# Mutations in a minibinder against ribosomal protein uL29

The target was bacterial large ribosomal subunit protein uL29.

Target sequence: MKMNEMRDLTLQELEAKEREMAEELFNMKLRHGLGQLDNPLNIRKARRDLARIKSLLSERQQERAQ

Starting binder sequence: SPYDDFTPAEHEAKMAELRADIAGILPQVPREPDPRRRARLARQIIPLLRELVDAVSPADPGEKAKVRGLIRLAEGLLRRVEARI

A model of the two together, with the target as the first chain:
């Protein structure tokens, strides 16, 4: 998912997306450890995307806590 | 352990069998739309990984530690899946 698409999500949608991507990342890591992942570079991409979502969540949560 | 008397080749074959069993379940987890059914699929993985730890030769503690790390990942996956119920 592109960064500008993430910026258009509501806080609730971002939280749901973070949980979805974290679950997929755990699934990918398990498949990789078992030798069953076809595209191991996807783990690096998924980590990067998850970090971007977490950064956006932190930013919006700080804005709310003012 | 039922694997104490296995030769190295028998250990490798049993490990491959268990890895294939787990690999058959893992892709189903993200495809399952019902969160309770998804949790039941994810819960099947941990006992298979524990059996995989037992199937690793006692002379290979590095591989046992690697599989114990996969158990921690599976527990993380299950926690995430259960949180969505």
């Amino acid at each position: 998912m592109k960064m500008n698409e993430m910026r258009d999500l509501t806080l609730q949608e971002l939280e749901a997306k973070e949980r979805e991507m974290a679950e997929e990342l755990f699934n990918m890591k398990l498949r990789h450890g078992l030798g069953q992942l076809d595209n191991p570079l996807n783990i690096r991409k998924a980590r990067r995307d998850l970090a971007r979502i977490k950064s956006l969540l932190s930013e919006r949560q700080q804005e709310r806590a003012q | 352990s039922p694997y104490d008397d296995f030769t190295p080749a028998e250990h490798e074959a049993k490990m491959a069998e268990l890895r294939a069993d787990i690999a058959g379940i893992l892709p189903q987890v993200p495809r399952e739309p019902d969160p309770r059914r998804r949790a039941r699929l994810a819960r099947q993985i941990i006992p298979l990984l524990r059996e995989l730890v037992d199937a690793v030769s006692p002379a290979d503690p590095g591989e046992k530690a690697k599989v114990r790390g996969l158990i921690r990942l599976a527990e993380g996956l299950l926690r995430r899946v259960e949180a969505r119920i």

All structures and binding effects described here were computed rather than measured, and they may be mistaken.

1. The first round made A23L in the binder's first helix, where the alanine lay against target Q36. The variant's predicted binding was stronger than that of the starting design, and it became the current lead. L23 kept the contact with Q36 and also reached target R31 and L34, so the longer side chain probably buried nonpolar surface beyond the reach of alanine.

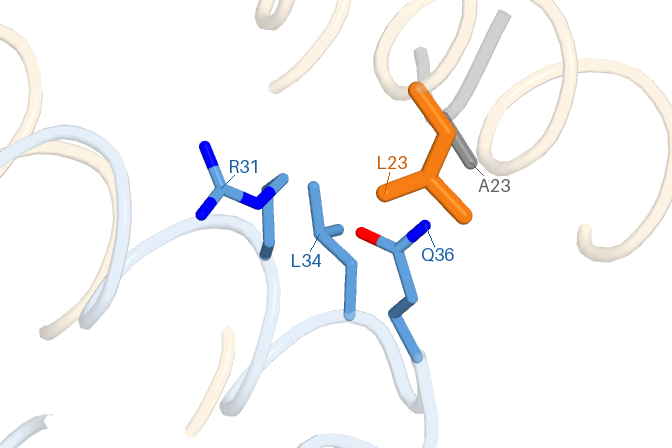
A23L, with the old side chain in gray, the new one in orange and target R31, L34 and Q36 in blue. In every panel, a dashed line is a polar contact in that particular model; the text goes by what most predictions agree on, which may be fewer bonds.

2. L23Q replaced that leucine, which touched target R31, L34 and Q36. The mutation was predicted to make the binder less potent than the current lead and was set aside. Glutamine formed a hydrogen bond to the backbone of L34 and stayed against L34 and Q36, but lost R31. The polar bond apparently did not repay the loss of leucine's packing.

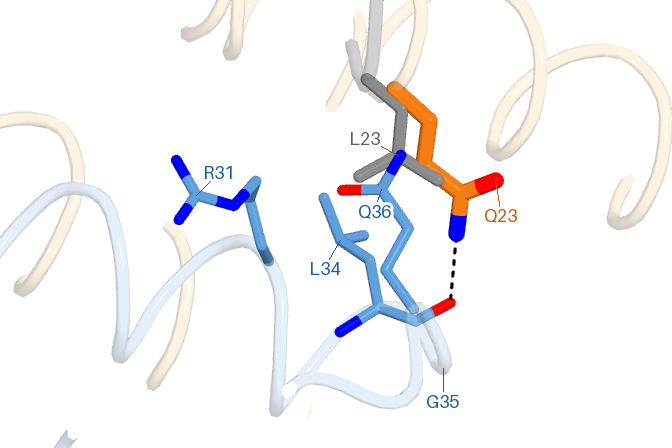
L23Q beside target R31, L34, G35 and Q36.

3. V81H changed a valine in the binder's third helix that rested on target E23. As a result, computed affinity fell sharply, and valine was retained. Histidine made a hydrogen bond to E23, but binder A74, L77 and R80 parted from target L30, E23 and A22, respectively. The larger ring may have disturbed the seating of the helix.

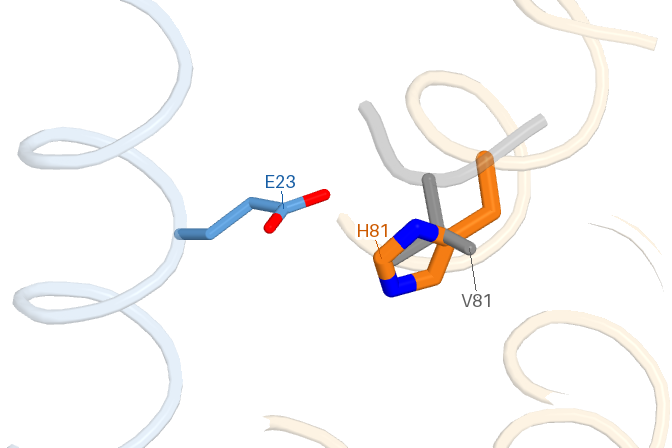
V81H beside target E23.

4. P30M altered a proline in the binder's first helix that only grazed target E24 and N27. This variant's modelled binding was stronger than that of the current lead, and the mutation was carried forward with A23L. Methionine settled against target E23 and N27, while binder L26 lost its backbone hydrogen bond to N27 and its packing against target N27 and R31. The reach of the flexible side chain seemed to outweigh those losses.

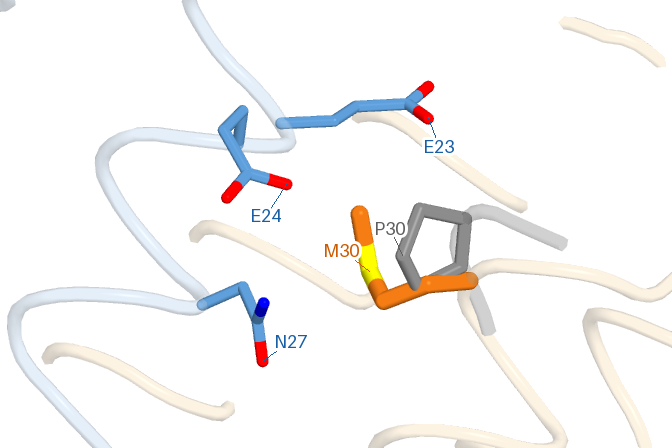
P30M beside target E23, E24 and N27.

5. I22Y exchanged a first-helix isoleucine of the binder that contacted target L34. In the prediction it left the binder far less potent than the current lead, and it was dropped. The variant could not be placed reliably on the target, so its contacts were unknown. Tyrosine may have been too bulky for the space beside L34.

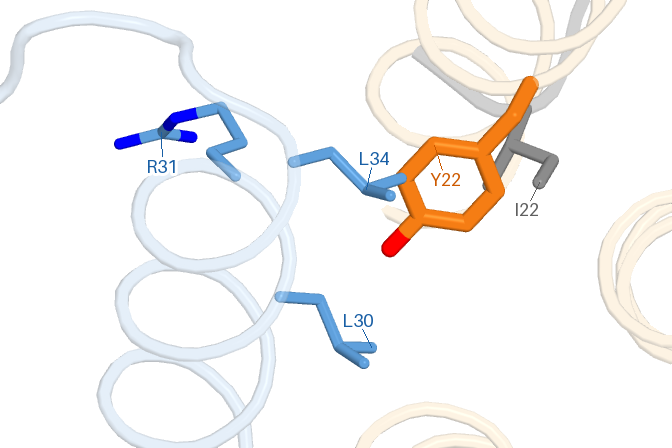
I22Y with target L30, R31 and L34.

6. L23Q was made again, now with M30 present in the binder, replacing the leucine that met target R31, L34 and Q36. Predicted affinity decreased, and the current lead stood. Glutamine again traded the R31 contact for a hydrogen bond to the L34 backbone, and binder A74 lost target L30. The agreement between the two backgrounds suggested a preference for nonpolar packing here.

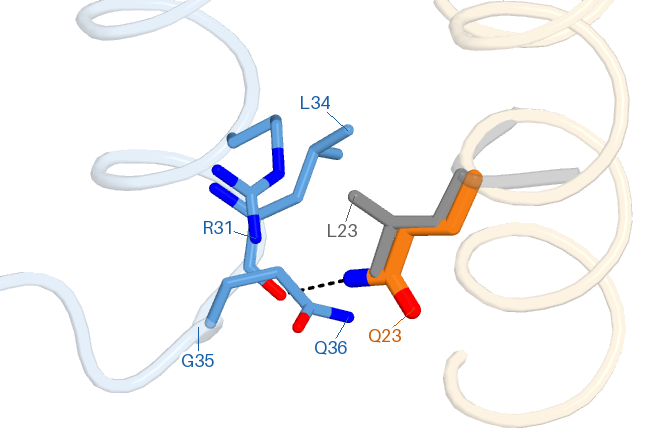
L23Q in the M30 background, beside target R31, L34, G35 and Q36.

7. R19W replaced an arginine in the binder's first helix that leaned on target L34. The variant's computed binding was much weaker than that of the current lead, so arginine stayed. No dependable bound arrangement emerged, leaving no contacts to explain the result. A rigid indole was perhaps unable to fit where the flexible arginine had lain.

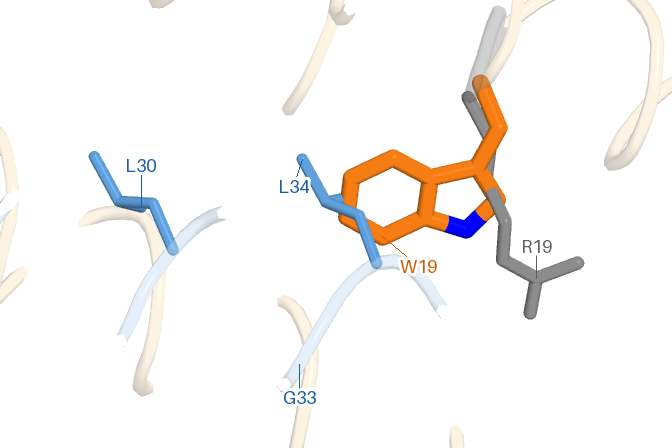
R19W, with the variant superimposed on the earlier design's pose, near target L30, G33 and L34.

8. R38K changed an arginine in the binder's second helix that formed a salt bridge with target E23. The mutation was predicted to render the binder more potent than the current lead, and it joined A23L and P30M. Lysine preserved the bridge. Elsewhere, binder L26 and M30 gained target F26, and L26 regained target R31, while binder K66, A74 and R80 lost target G33, L30 and A22, respectively. The shorter cation may have let the first helix settle closer to the target.

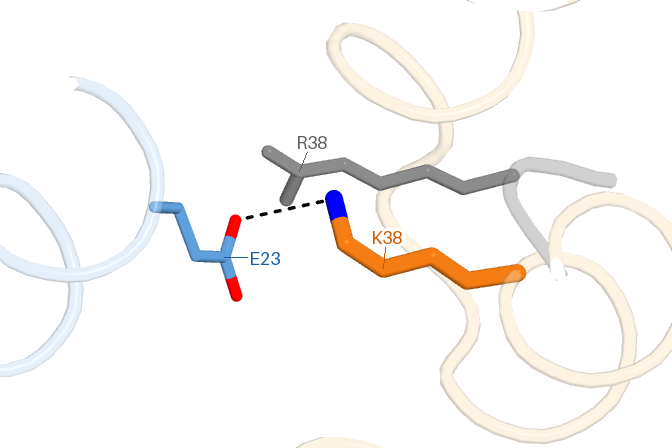
R38K beside target E23.

9. L70W enlarged a leucine in the binder's third helix that sat against target L30, G33 and L34. With this mutation, modelled affinity declined, and leucine was kept. Tryptophan touched the same residues, and binder A74 gained target F26, but binder L49 and L73 both lost target L30. The large ring probably held its neighbours away from that leucine.

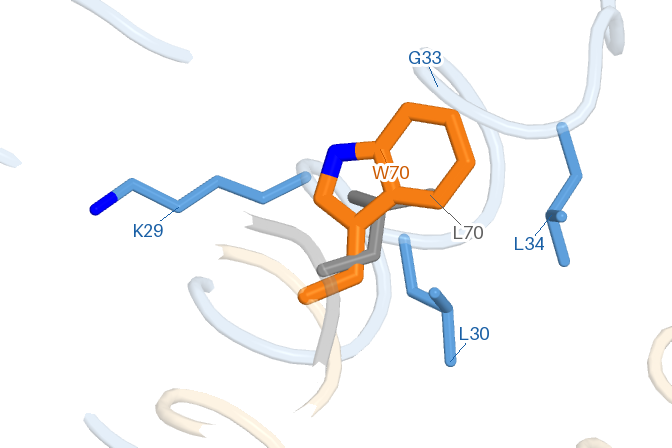
L70W beside target K29, L30, G33 and L34.

10. P47A replaced a proline in the binder's second helix that had no lasting contact with the target. The variant's predicted binding was about level with that of the current lead, which remained in place. Alanine likewise made no persistent contact, the likely reason it mattered little, although the salt bridge from binder R84 to target E23 disappeared.

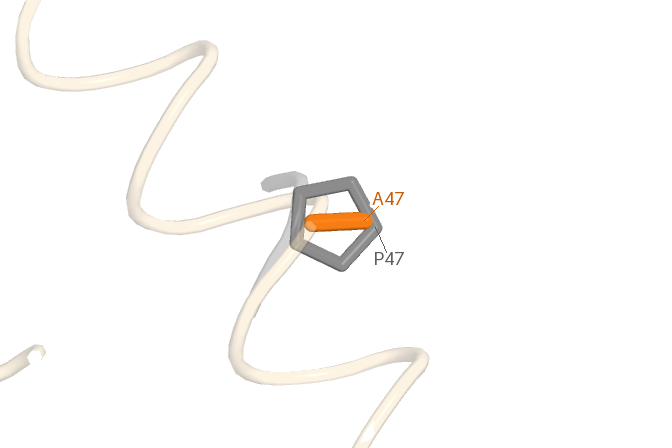
P47A, with no target residue near enough to be drawn.

11. L49P changed a leucine in the binder's second helix that touched target L30. The computation indicated a less potent binder than the current lead, and the mutation was discarded. Proline did not maintain the contact. Binder L26 and M30 also lost target F26, and L26 lost target R31, though binder R80 gained F26. Besides removing nonpolar packing, proline may have distorted the helix, since it lacks a backbone amide hydrogen.

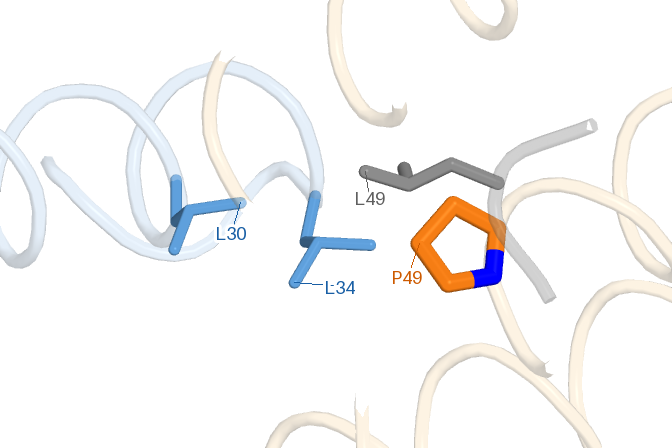
L49P with target L30 and L34.

12. R19W was repeated in the binder that now carried K38, again replacing the arginine against target L34. As a result, predicted affinity dropped steeply, and the current lead was unchanged. The binder adopted a different pose, with tryptophan against target A22, E23 and F26. Together with round 7, this suggested that the original arrangement did not readily accommodate the indole.

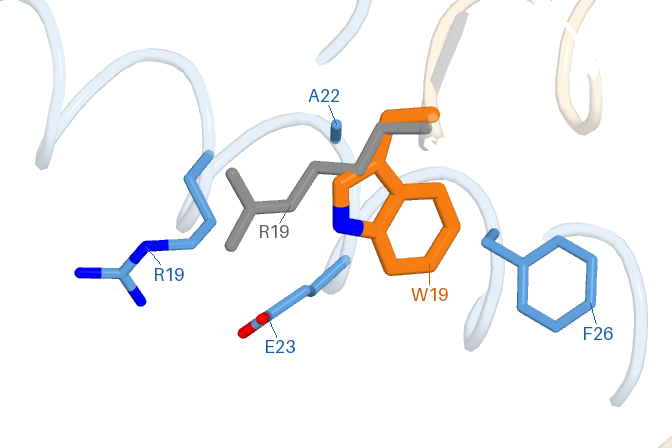
R19W, with the old binder superimposed on the new pose, near target R19, A22, E23 and F26.

13. R84F replaced an arginine in the binder's third helix that bridged to target E23 and lay against the like-charged target R19. This variant's expected binding was weaker than that of the current lead, and it was not adopted. Phenylalanine still touched target R19 and removed the repulsion, but gave up the salt bridge. Binder L26 and M30 lost target F26, among other shifts. Because the bridge had vanished at little cost in round 10, the wider repacking may have contributed to the decline.

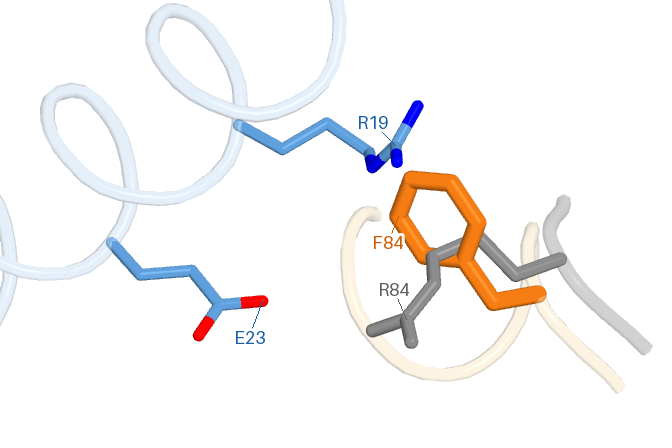
R84F beside target R19 and E23.

14. L23D put an acid in place of the binder leucine that contacted target R31, L34 and Q36. It was predicted to leave the binder less potent than the current lead, so leucine remained. Aspartate formed a salt bridge with R31 but no longer lay against L34 or Q36. As with glutamine, a polar interaction seemed a poor exchange for nonpolar burial, perhaps because polar groups must shed water to bind.

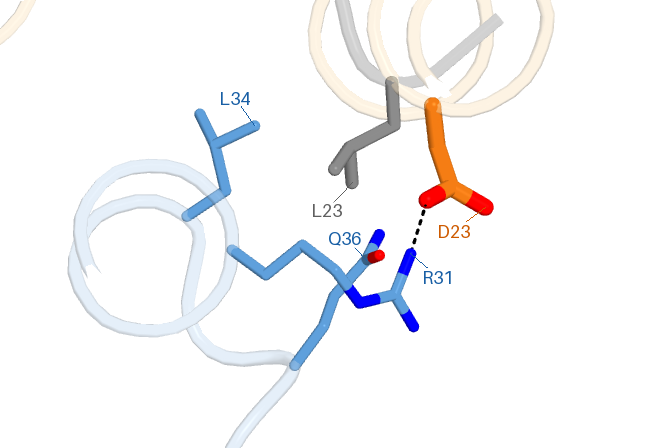
L23D beside target R31, L34 and Q36.

15. L77Q changed a leucine in the binder's third helix that rested against target E23 and F26. Computed affinity held roughly steady, and the mutation was not carried forward. Glutamine kept both contacts. Binder I45 gained target L30, while binder M30 lost target F26, and binder R80 and R84 lost their salt bridges to target E18 and E23. These changes may have been minor or may have offset one another.

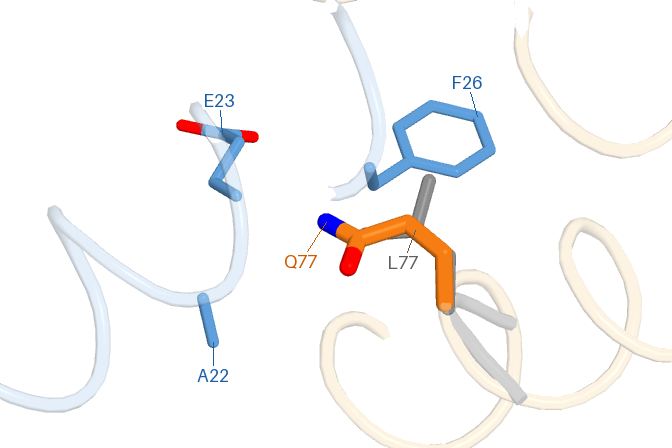
L77Q beside target A22, E23 and F26.

16. L77F substituted an aromatic ring for the same leucine next to target E23 and F26. The variant's predicted binding was on par with that of the current lead, which was kept. Phenylalanine touched the same target residues. Since leucine, glutamine and phenylalanine fared alike, this position appeared tolerant of varied chemistry.

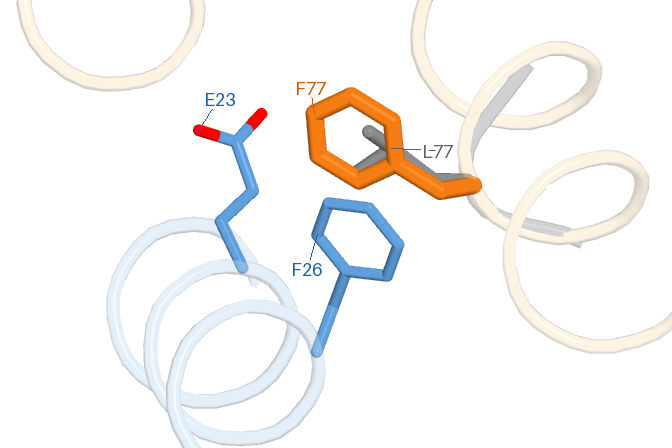
L77F beside target E23 and F26.

The best design overall was the lead from round 8, carrying A23L, P30M and R38K. Its predicted binding was far stronger than that of the starting design, and its interface was modelled with confidence.

Final binder sequence: SPYDDFTPAEHEAKMAELRADILGILPQVMREPDPRRKARLARQIIPLLRELVDAVSPADPGEKAKVRGLIRLAEGLLRRVEARI

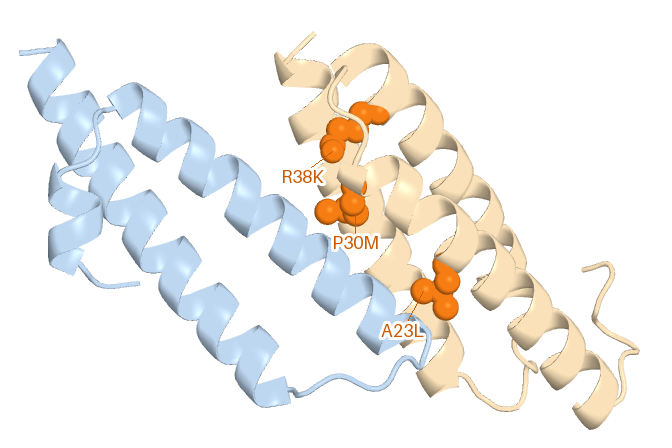
The final complex, with the target in pale blue, the binder in pale orange and the side chains changed by A23L, P30M and R38K as orange spheres.

The predictions favored a binder that covered the target's nonpolar helical surface at F26, L30 and L34 with mostly aliphatic side chains of moderate size. Binder I22, L23 and L70, along with binder R19, surrounded target L34. Binder L26, L49, L70 and L73 enclosed target L30, and binder L26, M30, L73 and L77 met target F26. Leucine was preferred to alanine, glutamine or aspartate at binder position 23, and methionine to proline at 30. Beside this surface, the target's acids were paired with binder cations: E23 with K38 and R84, and E18 with R80. Lysine was preferred to arginine at 38 and arginine to phenylalanine at 84, although the bridges from R80 and R84 did not appear essential.

The predictions disfavored large rings at binder positions 19, 22 and 81 most strongly. They also went against tryptophan at 70, proline at 49 and polar contacts gained at the expense of packing at 23. Positions 47 and 77 accepted the substitutions tried, with no clear predicted benefit.